The surface this nanobody covers on the bacterial ribonuclease P protein component combines a helical stretch, several strands and a short loop. It is rich in arginine, with nonpolar side chains in between. Every structure and binding effect described here is computed, not measured.

Target: MSARQLVPLRGHAATEELVRRGKRWRDPSGRVQVIALPRAESPLLCYIVIVSRAICPRAVGRNRIRRLLRESLRKIANDHPELVAPYSAIALRWLAAAPVRECKRLRLGDVLPAVRAALQKPLSPQ

Starting nanobody: QVQLVESGGGLVQAGDSLRLACAASGITDDLLFMGWFRQAPGKEREYIARILVLIDITYYADSVKGRYTISRDNAKNTAYLQMNSLKPEDTANYYCAATKGGYNLDSASGWDYWGQGTQVTVSS

Structure prediction before any mutation:
């Protein structure tokens, strides 16, 4: 059992390439979009989490969602490494818009199931 | 089909600031970039700036770095170009552009959709 090392995706060029070339799909509930590149030779899994102002207008709410997305990916990579094994880079984009009060109440149990479900059923035609 | 409509052009004096807006409509949920070009009379369209739609990463041509800022509305498919310290050399027709996945984005050929342009004239 070897855990992947998760590293934040850095640099504008790398981010652009992930968004441009990555395969995209959503979890069944439509709350998270995954954008992913296939595994390369590196053992690293690069990641980025995306929460737009359309999802939550206040930074405190967006930062909470970003933290929950990162925590979800890390927990999945540790507990179910096969679900991330095919990829060299993953973007998680949260799609469920909510008022700031609701964004600030989100917990890991609200986010992790959507991320896990998306990774359990990748590359569905949308 | 993406439609782009620019606004905010006009006549200003050297040293002034001006803010252009570009509203995108149509099938926009897969746009990759929005950006701005300009064209002075007798010249080719010159790349100015672009913004990566999903996460608001910005890129600028060297000729405008430090004076122009591209941004997006927090909930809309609208990009803005803030132009500060305008010079007579900035006089041009300014075009909004968008792409869903083109390459060579410093060139007009890399962009799929274009607005009709808005004129900016800077008098000395």
């Amino acid at each position: 059992m070897s855990a992947r090392q998760l590293v934040p995706l850095r640099g504008h060029a790398a981010t652009e390439e992930l968004v441009r070339r990555g395969k995209r799909w959503r979890d069944p509930s439509g709350r998270v979009q995954v954008i992913a590149l296939p595994r390369a030779e590196s053992p690293l899994l690069c990641y980025i989490v995306i929460v737009s102002r359309a999802i939550c207008p206040r930074a405190v709410g967006r930062n909470r969602i970003r933290r929950l997305l990162r925590e979800s990916l890390r927990k999945i990579a540790n507990d179910h490494p096969e679900l991330v094994a095919p990829y060299s880079a993953i973007a998680l984009r949260w799609l469920a818009a909510a008022p700031v009060r609701e964004c600030k109440r989100l917990r890991l149990g609200d986010v992790l199931p959507a991320v896990r479900a998306a990774l359990q059923k990748p590359l569905s035609p949308q | 089909q993406v439609q782009l409509v620019e606004s905010g052009g006009g006549l200003v004096q050297a040293g002034d600031s001006l803010r252009l807006a570009c509203a995108a409509s149509g099938i926009t949920d897969d746009l990759l970039f929005m950006g701005w070009f300009r064209q002075a009379p007798g010249k080719e369209r010159e790349y100015i700036a672009r913004i990566l739609v999903l996460i608001d990463i910005t890129y600028y041509a060297d000729s405008v770095k430090g004076r122009y800022t591209i941004s997006r509305d927090n909930a809309k498919n609208t990009a803005y170009l803030q132009m500060n310290s305008l010079k007579p050399e900035d006089t041009a027709n300014y075009y909004c552009a968008a792409t869903k996945g083109g390459y060579n984005l410093d060139s007009a050929s890399g962009w799929d959709y274009w607005g009709q342009g808005t004129q900016v004239t800077v008098s000395s």

Both chains are numbered sequentially, without an antibody scheme. The target's helical stretch presents H12, T15, E16, V19, R20 and R21, and its strands contribute R24, R26, I48, I50 and R93. Each design is made from, and compared with, the template, meaning the best design so far. Substitutions are always in the binder.

Q: Design 1 makes Y59→N in CDR2, with G102→E and L105→I in CDR3. What happens?

A: Computed binding goes down sharply. In the template, Y59 rests against target H12 and hydrogen-bonds to target E16, while the G102 backbone bonds to target R20, which L105 grazes. Asparagine may be too short to replace tyrosine, but the variant has no reliable pose to confirm this.

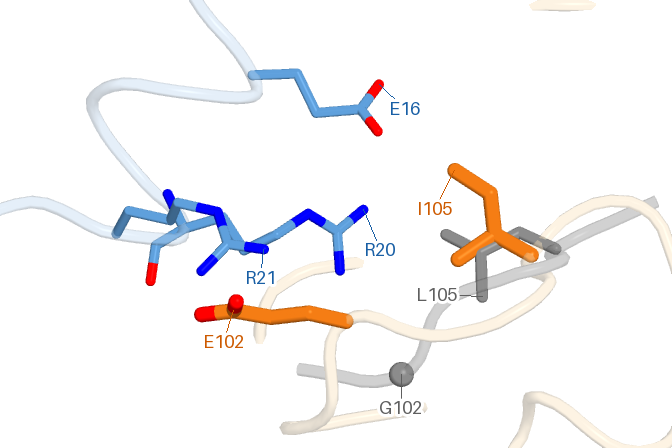
G102→E and L105→I are laid onto the earlier pose near target E16, R20 and R21, with old side chains gray, new ones orange and target residues blue. Only one of the repeated predictions is pictured each time, with dashes for its possible hydrogen bonds; the text follows the consensus of the predictions, so the two can differ.

Q: How does design 2 fare, with L52→I and I55→L in CDR2 and G101→E in CDR3?

A: It is a poorer predicted binder. Binder I55 sits against target T15, I48 and I50, whereas L52 and G101 only brush the helix. Moving a side chain's branch point can spoil a close fit, though the variant's placement is too uncertain to blame any one substitution.

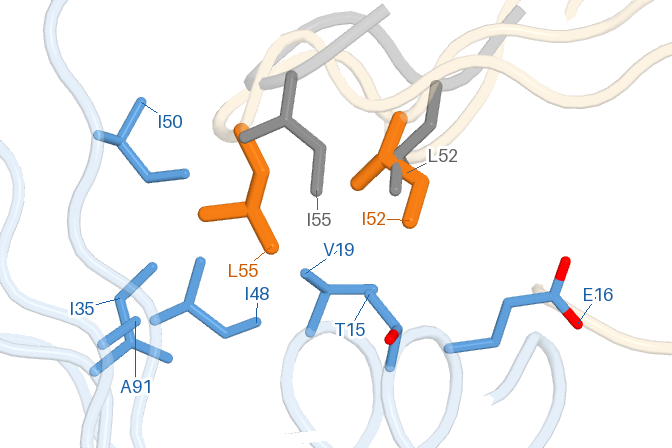
I55→L and L52→I are shown with target T15, E16, V19, I48 and I50.

Q: Design 3 combines L32→Y in CDR1 with R50→K and L54→F in CDR2. What is the effect?

A: Predicted binding is much weaker. Binder L32 lies against target V19 and R20, and L54 against target V19 and R93; binder R50 has no steady partner. Two aromatic rings may crowd the space around that valine, but no dependable pose emerges.

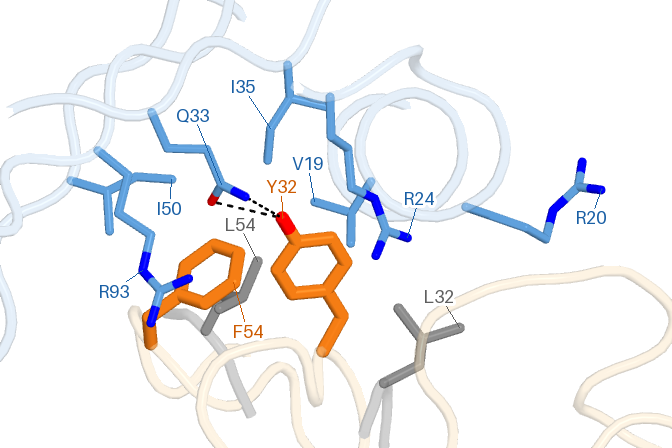
L54→F and L32→Y appear beside target V19, R20, R24 and R93.

Q: What does F33→Q in CDR1 do alone in design 4?

A: It is predicted to be highly damaging. Binder F33 leans on target E16, and with glutamine the complex cannot be modelled with confidence. This template probably relies on the ring's broad surface, which a flexible amide does not supply.

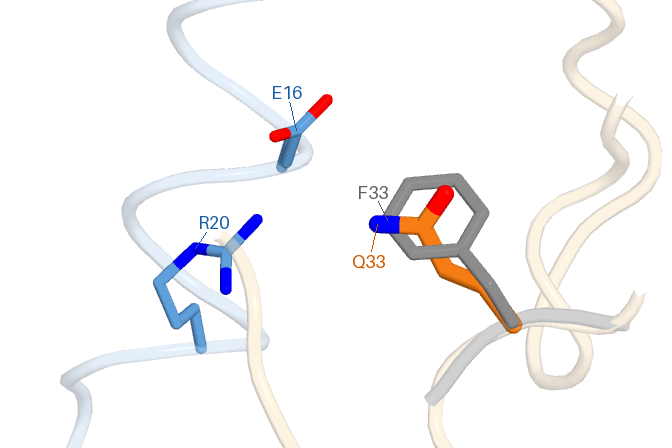
F33→Q is laid onto the earlier pose near target E16 and R20.

Q: What does I55→V in CDR2 do alone in design 5?

A: Computed binding goes up greatly. Valine, one carbon smaller, keeps the contacts with target T15 and I50 and gives up target I48. Binder L52, which only brushed the helix, now settles against target T15 and E16, suggesting that the shorter side chain lets the loop seat better. Design 5 becomes the template.

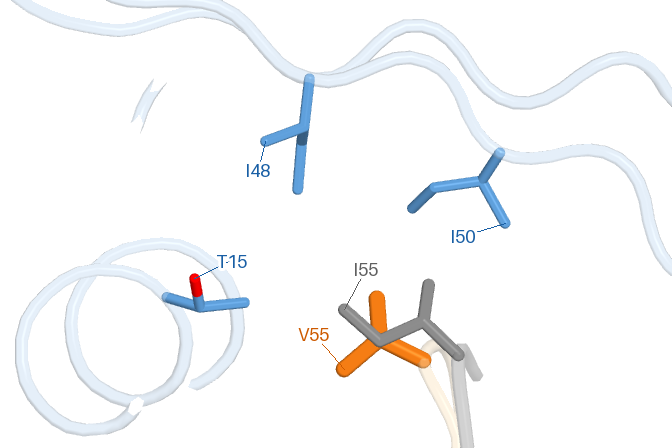
I55→V is shown with target T15, I48 and I50.

Q: Design 6 makes Y103→D in CDR3. How does it compare?

A: Predicted binding is weaker. Tyrosine lies against target R20, and aspartate forms a salt bridge with it instead. However, binder L52 loses target T15, and the G101 backbone loses a hydrogen bond to target R20. The charge pair apparently does not repay the lost ring and neighboring contacts.

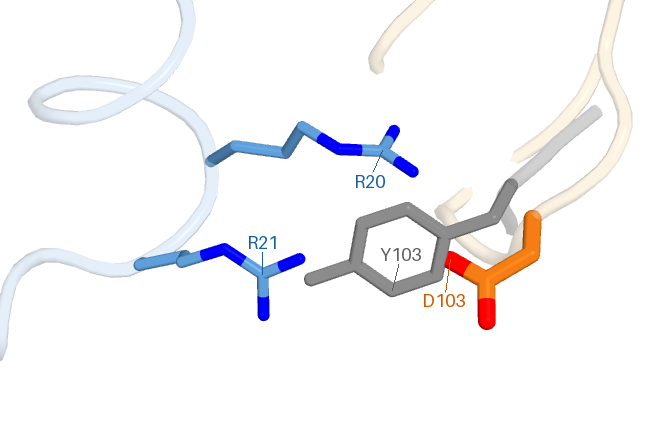
Y103→D is shown with target R20 and R21.

Q: Design 7 joins L31→I and F33→Q in CDR1 to Y103→D. What follows?

A: Computed binding goes down. Binder D103 pairs with target R20 and R21, and further salt bridges link binder D29 to target R26 and R93, and binder R50 to target E16. Yet Q33 only skims target E16 and R20, and position 31 still has no steady partner. The losses of design 6 recur, and binder L32 leaves target V19, which may offset the added charge pairs.

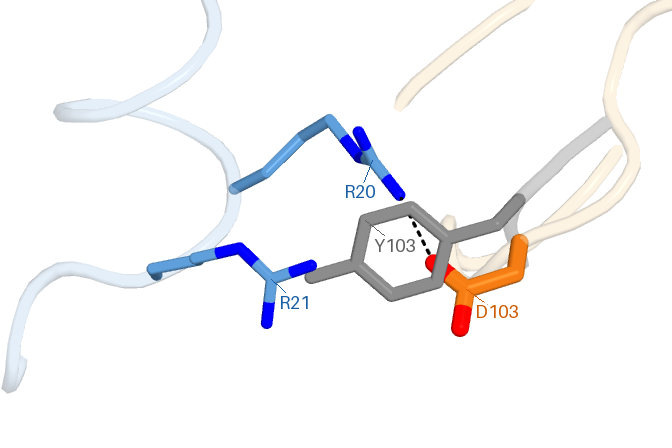
Y103→D in design 7 appears beside target R20 and R21.

Q: Design 8 takes F33→Q and Y103→D with T99→D in CDR3. What follows?

A: The combination is predicted to be advantageous. Binder Q33 trades the ring's contact with target E16 for a hydrogen bond to target R20, and D103 moves to a salt bridge with target R21. Binder R50 pairs with target E16, despite coming near the like-charged target R20, and Y59 presses on that glutamate too. Binder L52 loses target T15 and V19, and L54 also loses the valine.

D99, like the threonine before it, has no steady contact, though its charge may suit this basic surface. Since design 7 also differs at position 31, D99 cannot take sole credit. All three substitutions pass into the new template.

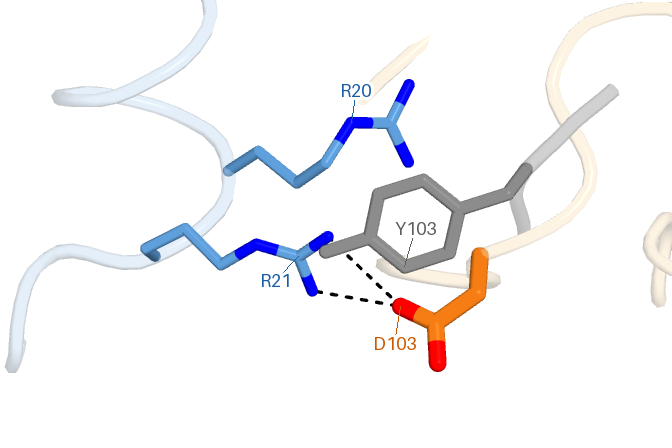
Y103→D in design 8 appears beside target R20 and R21.

Q: What comes of I57→G and Y59→A in CDR2, with G101→Y, in design 9?

A: This is a far poorer predicted binder. The substitutions remove the side chains that cover target H12, T15 and E16, and add a ring where glycine grazes target R20. Either could hurt, and the pose is too uncertain to separate them.

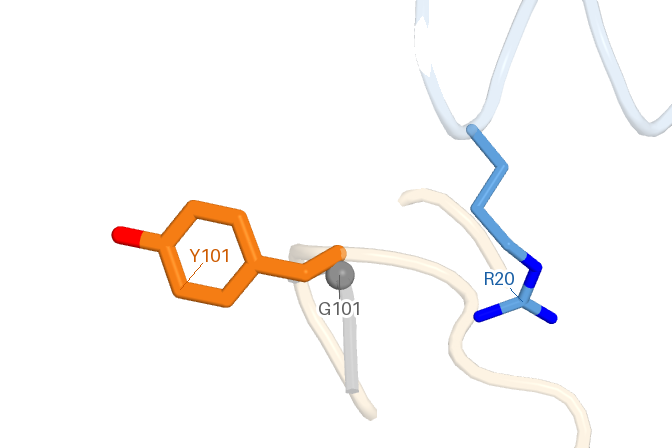
G101→Y is laid onto the earlier pose near target R20.

Q: Design 10 makes only L32→V in CDR1. What is predicted?

A: Computed binding goes down. Leucine touches both V19 and R20 of the target, while valine reaches only the arginine. Binder D99 gains a salt bridge with target R20, but that seems not to replace the nonpolar contact.

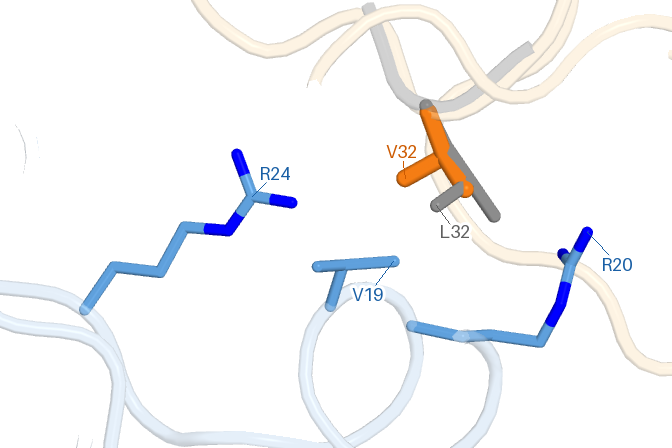
L32→V is shown with target V19, R20 and R24.

Q: How does design 11 do, with D29→G and D30→Y in CDR1, plus L52→T?

A: Predicted binding is far weaker. Binder D29 forms a salt bridge with target R26 and a backbone hydrogen bond to target R93, D30 grazes target R24, and L52 rests on target E16. Removing two acids near arginines plausibly costs attraction, although no trustworthy pose is found.

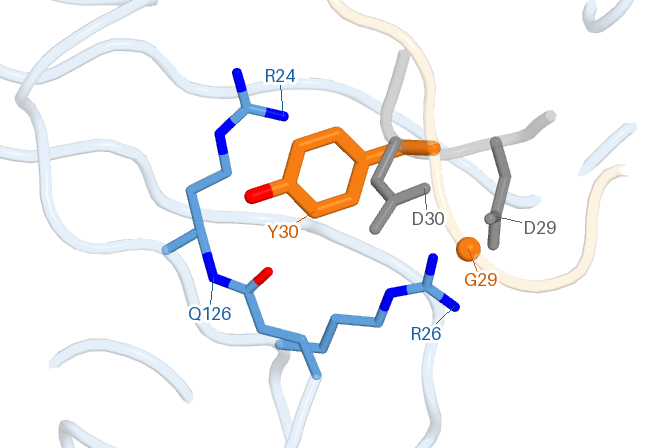
D30→Y and D29→G are laid onto the earlier pose near target R24 and R26.

Q: Design 12 changes CDR2 with L52→G, I57→T and Y59→K. What is the result?

A: The set is predicted to be severely damaging. The original residues together cover target H12, T15 and E16. Lysine could in principle pair with the glutamate, but much nonpolar surface is lost, which may be why the binder finds no clear position.

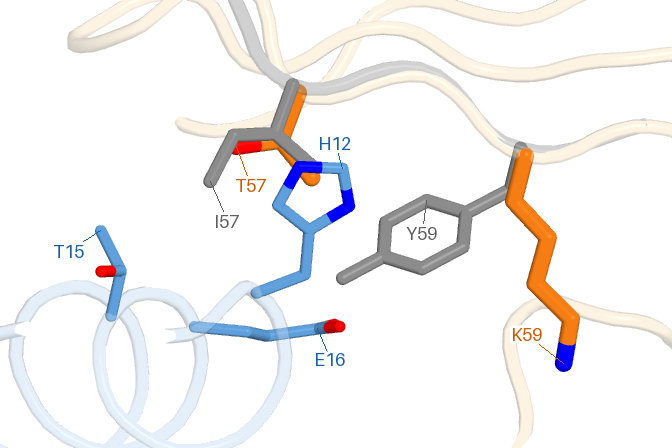
I57→T and Y59→K are laid onto the earlier pose near target H12, T15 and E16.

Q: What about D30→W and L32→D in CDR1, with I57→T, in design 13?

A: Computed binding drops steeply, leaving no credible pose. The substitutions put a bulky ring near target R24, a charge where leucine meets target V19, and a smaller, polar residue by target H12 and T15. Aspartate could attract target R20, but is probably a poor neighbor for the valine.

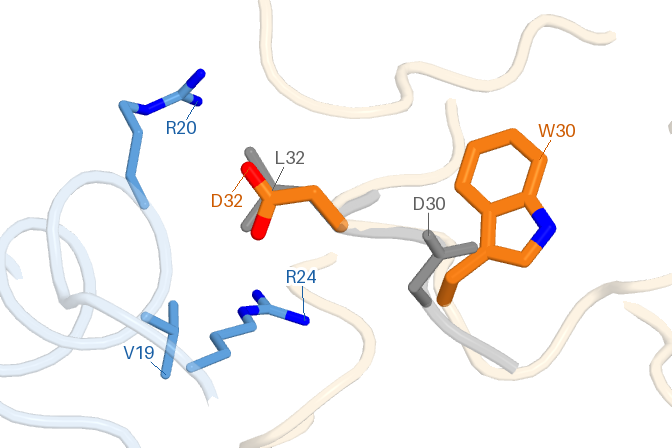
L32→D and D30→W appear with target V19, R20 and R24.

Q: Design 14 makes L32→F, V55→I and D103→Y, one in each CDR. How does it fare?

A: It is a much poorer predicted binder. It enlarges the side chains facing target V19 and T15 and removes the acid paired with target R21. The result agrees with the earlier preference for valine at binder position 55, but the new contacts cannot be reliably placed.

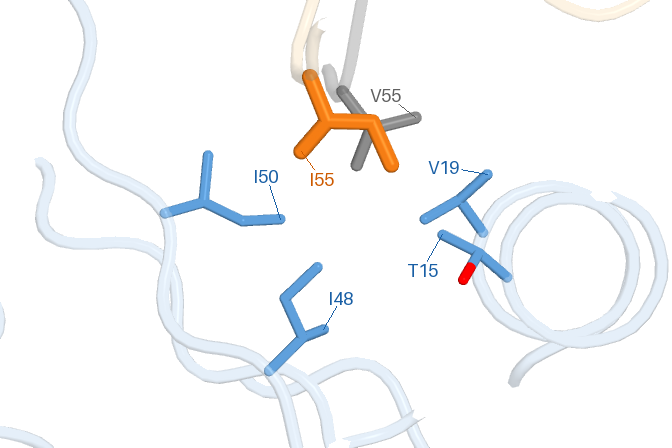
V55→I is shown with target T15, V19, I48 and I50.

Q: What does D29→E in CDR1 do in design 15?

A: It is predicted to be tolerated, with binding about unchanged. Glutamate keeps the salt bridge with target R26, while the backbone bond to target R93 and binder Q33's bond to target R20 disappear. Charge seems to matter more here than length. The template keeps D29.

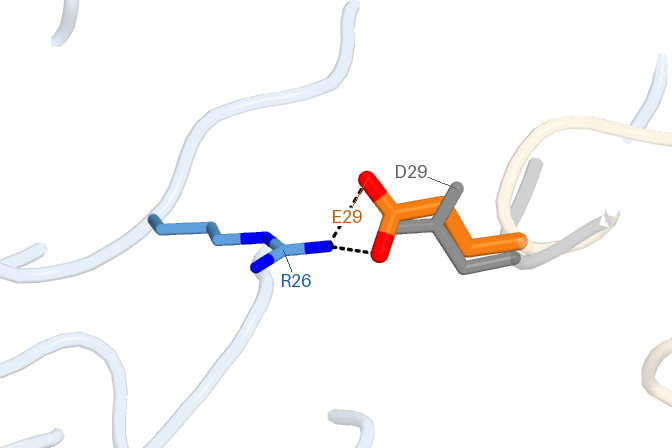
D29→E is shown with target R26.

Q: Design 16 combines D29→G with L52→I and Y59→W. What happens?

A: Predicted binding weakens greatly. Glycine cannot pair with target R26, isoleucine reshapes a side chain touching target E16, and tryptophan lacks the hydroxyl that tyrosine can offer that glutamate. Without a reliable pose, their shares remain unknown.

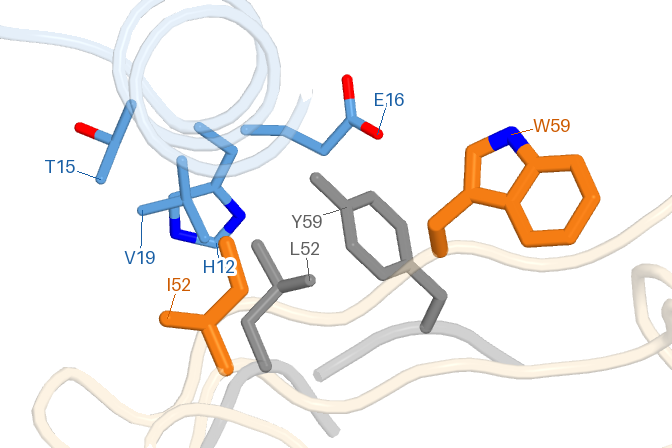
L52→I and Y59→W appear beside target H12, T15, E16 and V19.

Q: Design 17 introduces L52→Y and I57→H in CDR2 and L105→F in CDR3. What is the effect?

A: Computed binding goes down heavily. Binder Y52 extends from target E16 to V19 and R20, H57 keeps target H12 and T15 while hydrogen-bonding to H12 and E16, and F105 stays against target R20. Binder L54 regains target V19. However, binder Q33 loses its bond to target R20, and binder R50 draws away from both that arginine and target E16. The rings may displace useful polar pairs, but the contacts do not fully explain so large a drop.

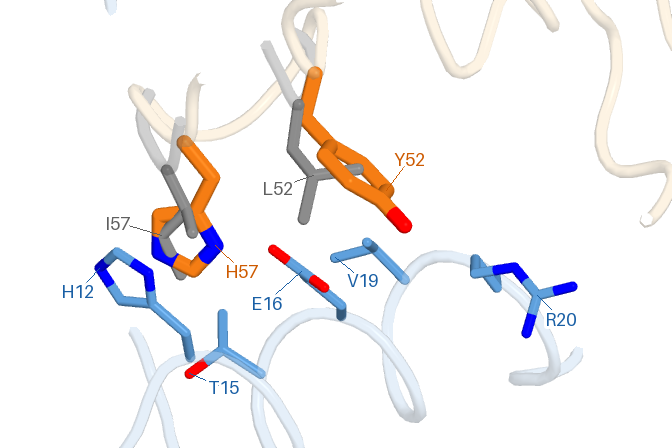
I57→H and L52→Y are shown with target H12, T15, E16, V19 and R20.

Q: How does design 18 compare, with L31→D and Q33→A in CDR1, plus V55→I?

A: The trio is predicted to be very damaging, and its pose is unresolved. Binder L31 has no steady contact to lose, but alanine cannot make Q33's hydrogen bond to target R20. Isoleucine also restores the bulk beside target T15 that design 5 removed, so either may contribute.

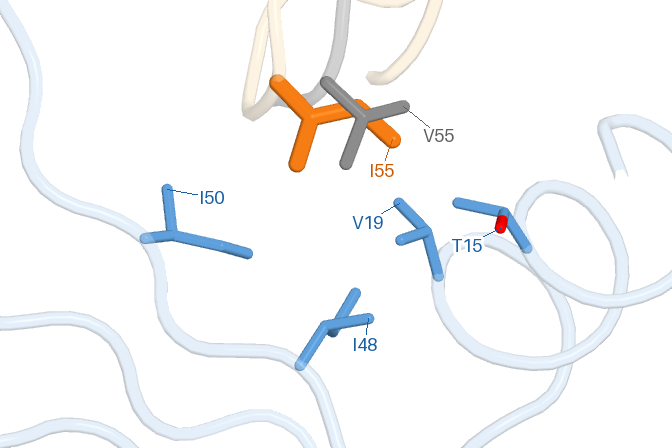
V55→I in design 18 appears beside target T15, V19, I48 and I50.

Design 8 is the best overall, carrying F33→Q, I55→V, T99→D and Y103→D. Its predicted binding is far stronger than that of the starting nanobody, and its interface is modelled with moderate confidence.

Final nanobody: QVQLVESGGGLVQAGDSLRLACAASGITDDLLQMGWFRQAPGKEREYIARILVLVDITYYADSVKGRYTISRDNAKNTAYLQMNSLKPEDTANYYCAADKGGDNLDSASGWDYWGQGTQVTVSS

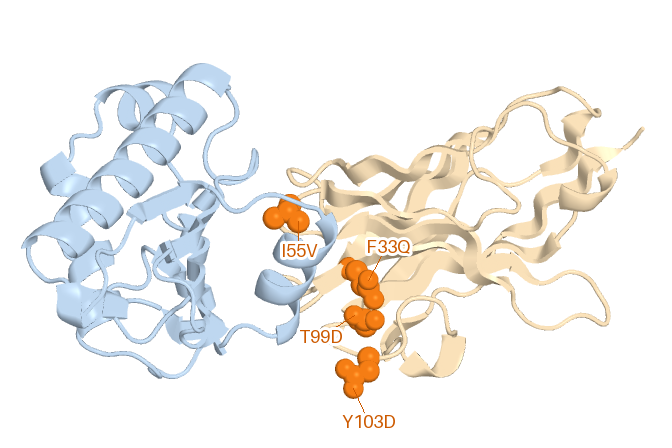
The whole final complex shows the target in pale blue, the binder in pale orange and the side chains that differ from the start as orange spheres.

The predictions favor closely fitted side chains along the target helix. Single substitutions support valine over isoleucine at binder position 55, against target T15, and leucine over valine at position 32, reaching target V19. Binder L52, I57 and Y59 cover target H12, T15 and E16, and L54 meets target R93. Keeping them is favored, although they are changed only in combinations.

Around this patch, the predictions favor an acid of either length at binder position 29 for target R26, and R50 opposite target E16. Binder Q33 and D103 serve target R20 and R21, beside the G102 backbone and L105, but they help only in the combination that includes D99; each is predicted to be damaging alone on an earlier template. The predictions argue against stripping the CDR2 side chains that face the helix, crowding it with several new rings, or giving up nonpolar contact merely to add a salt bridge.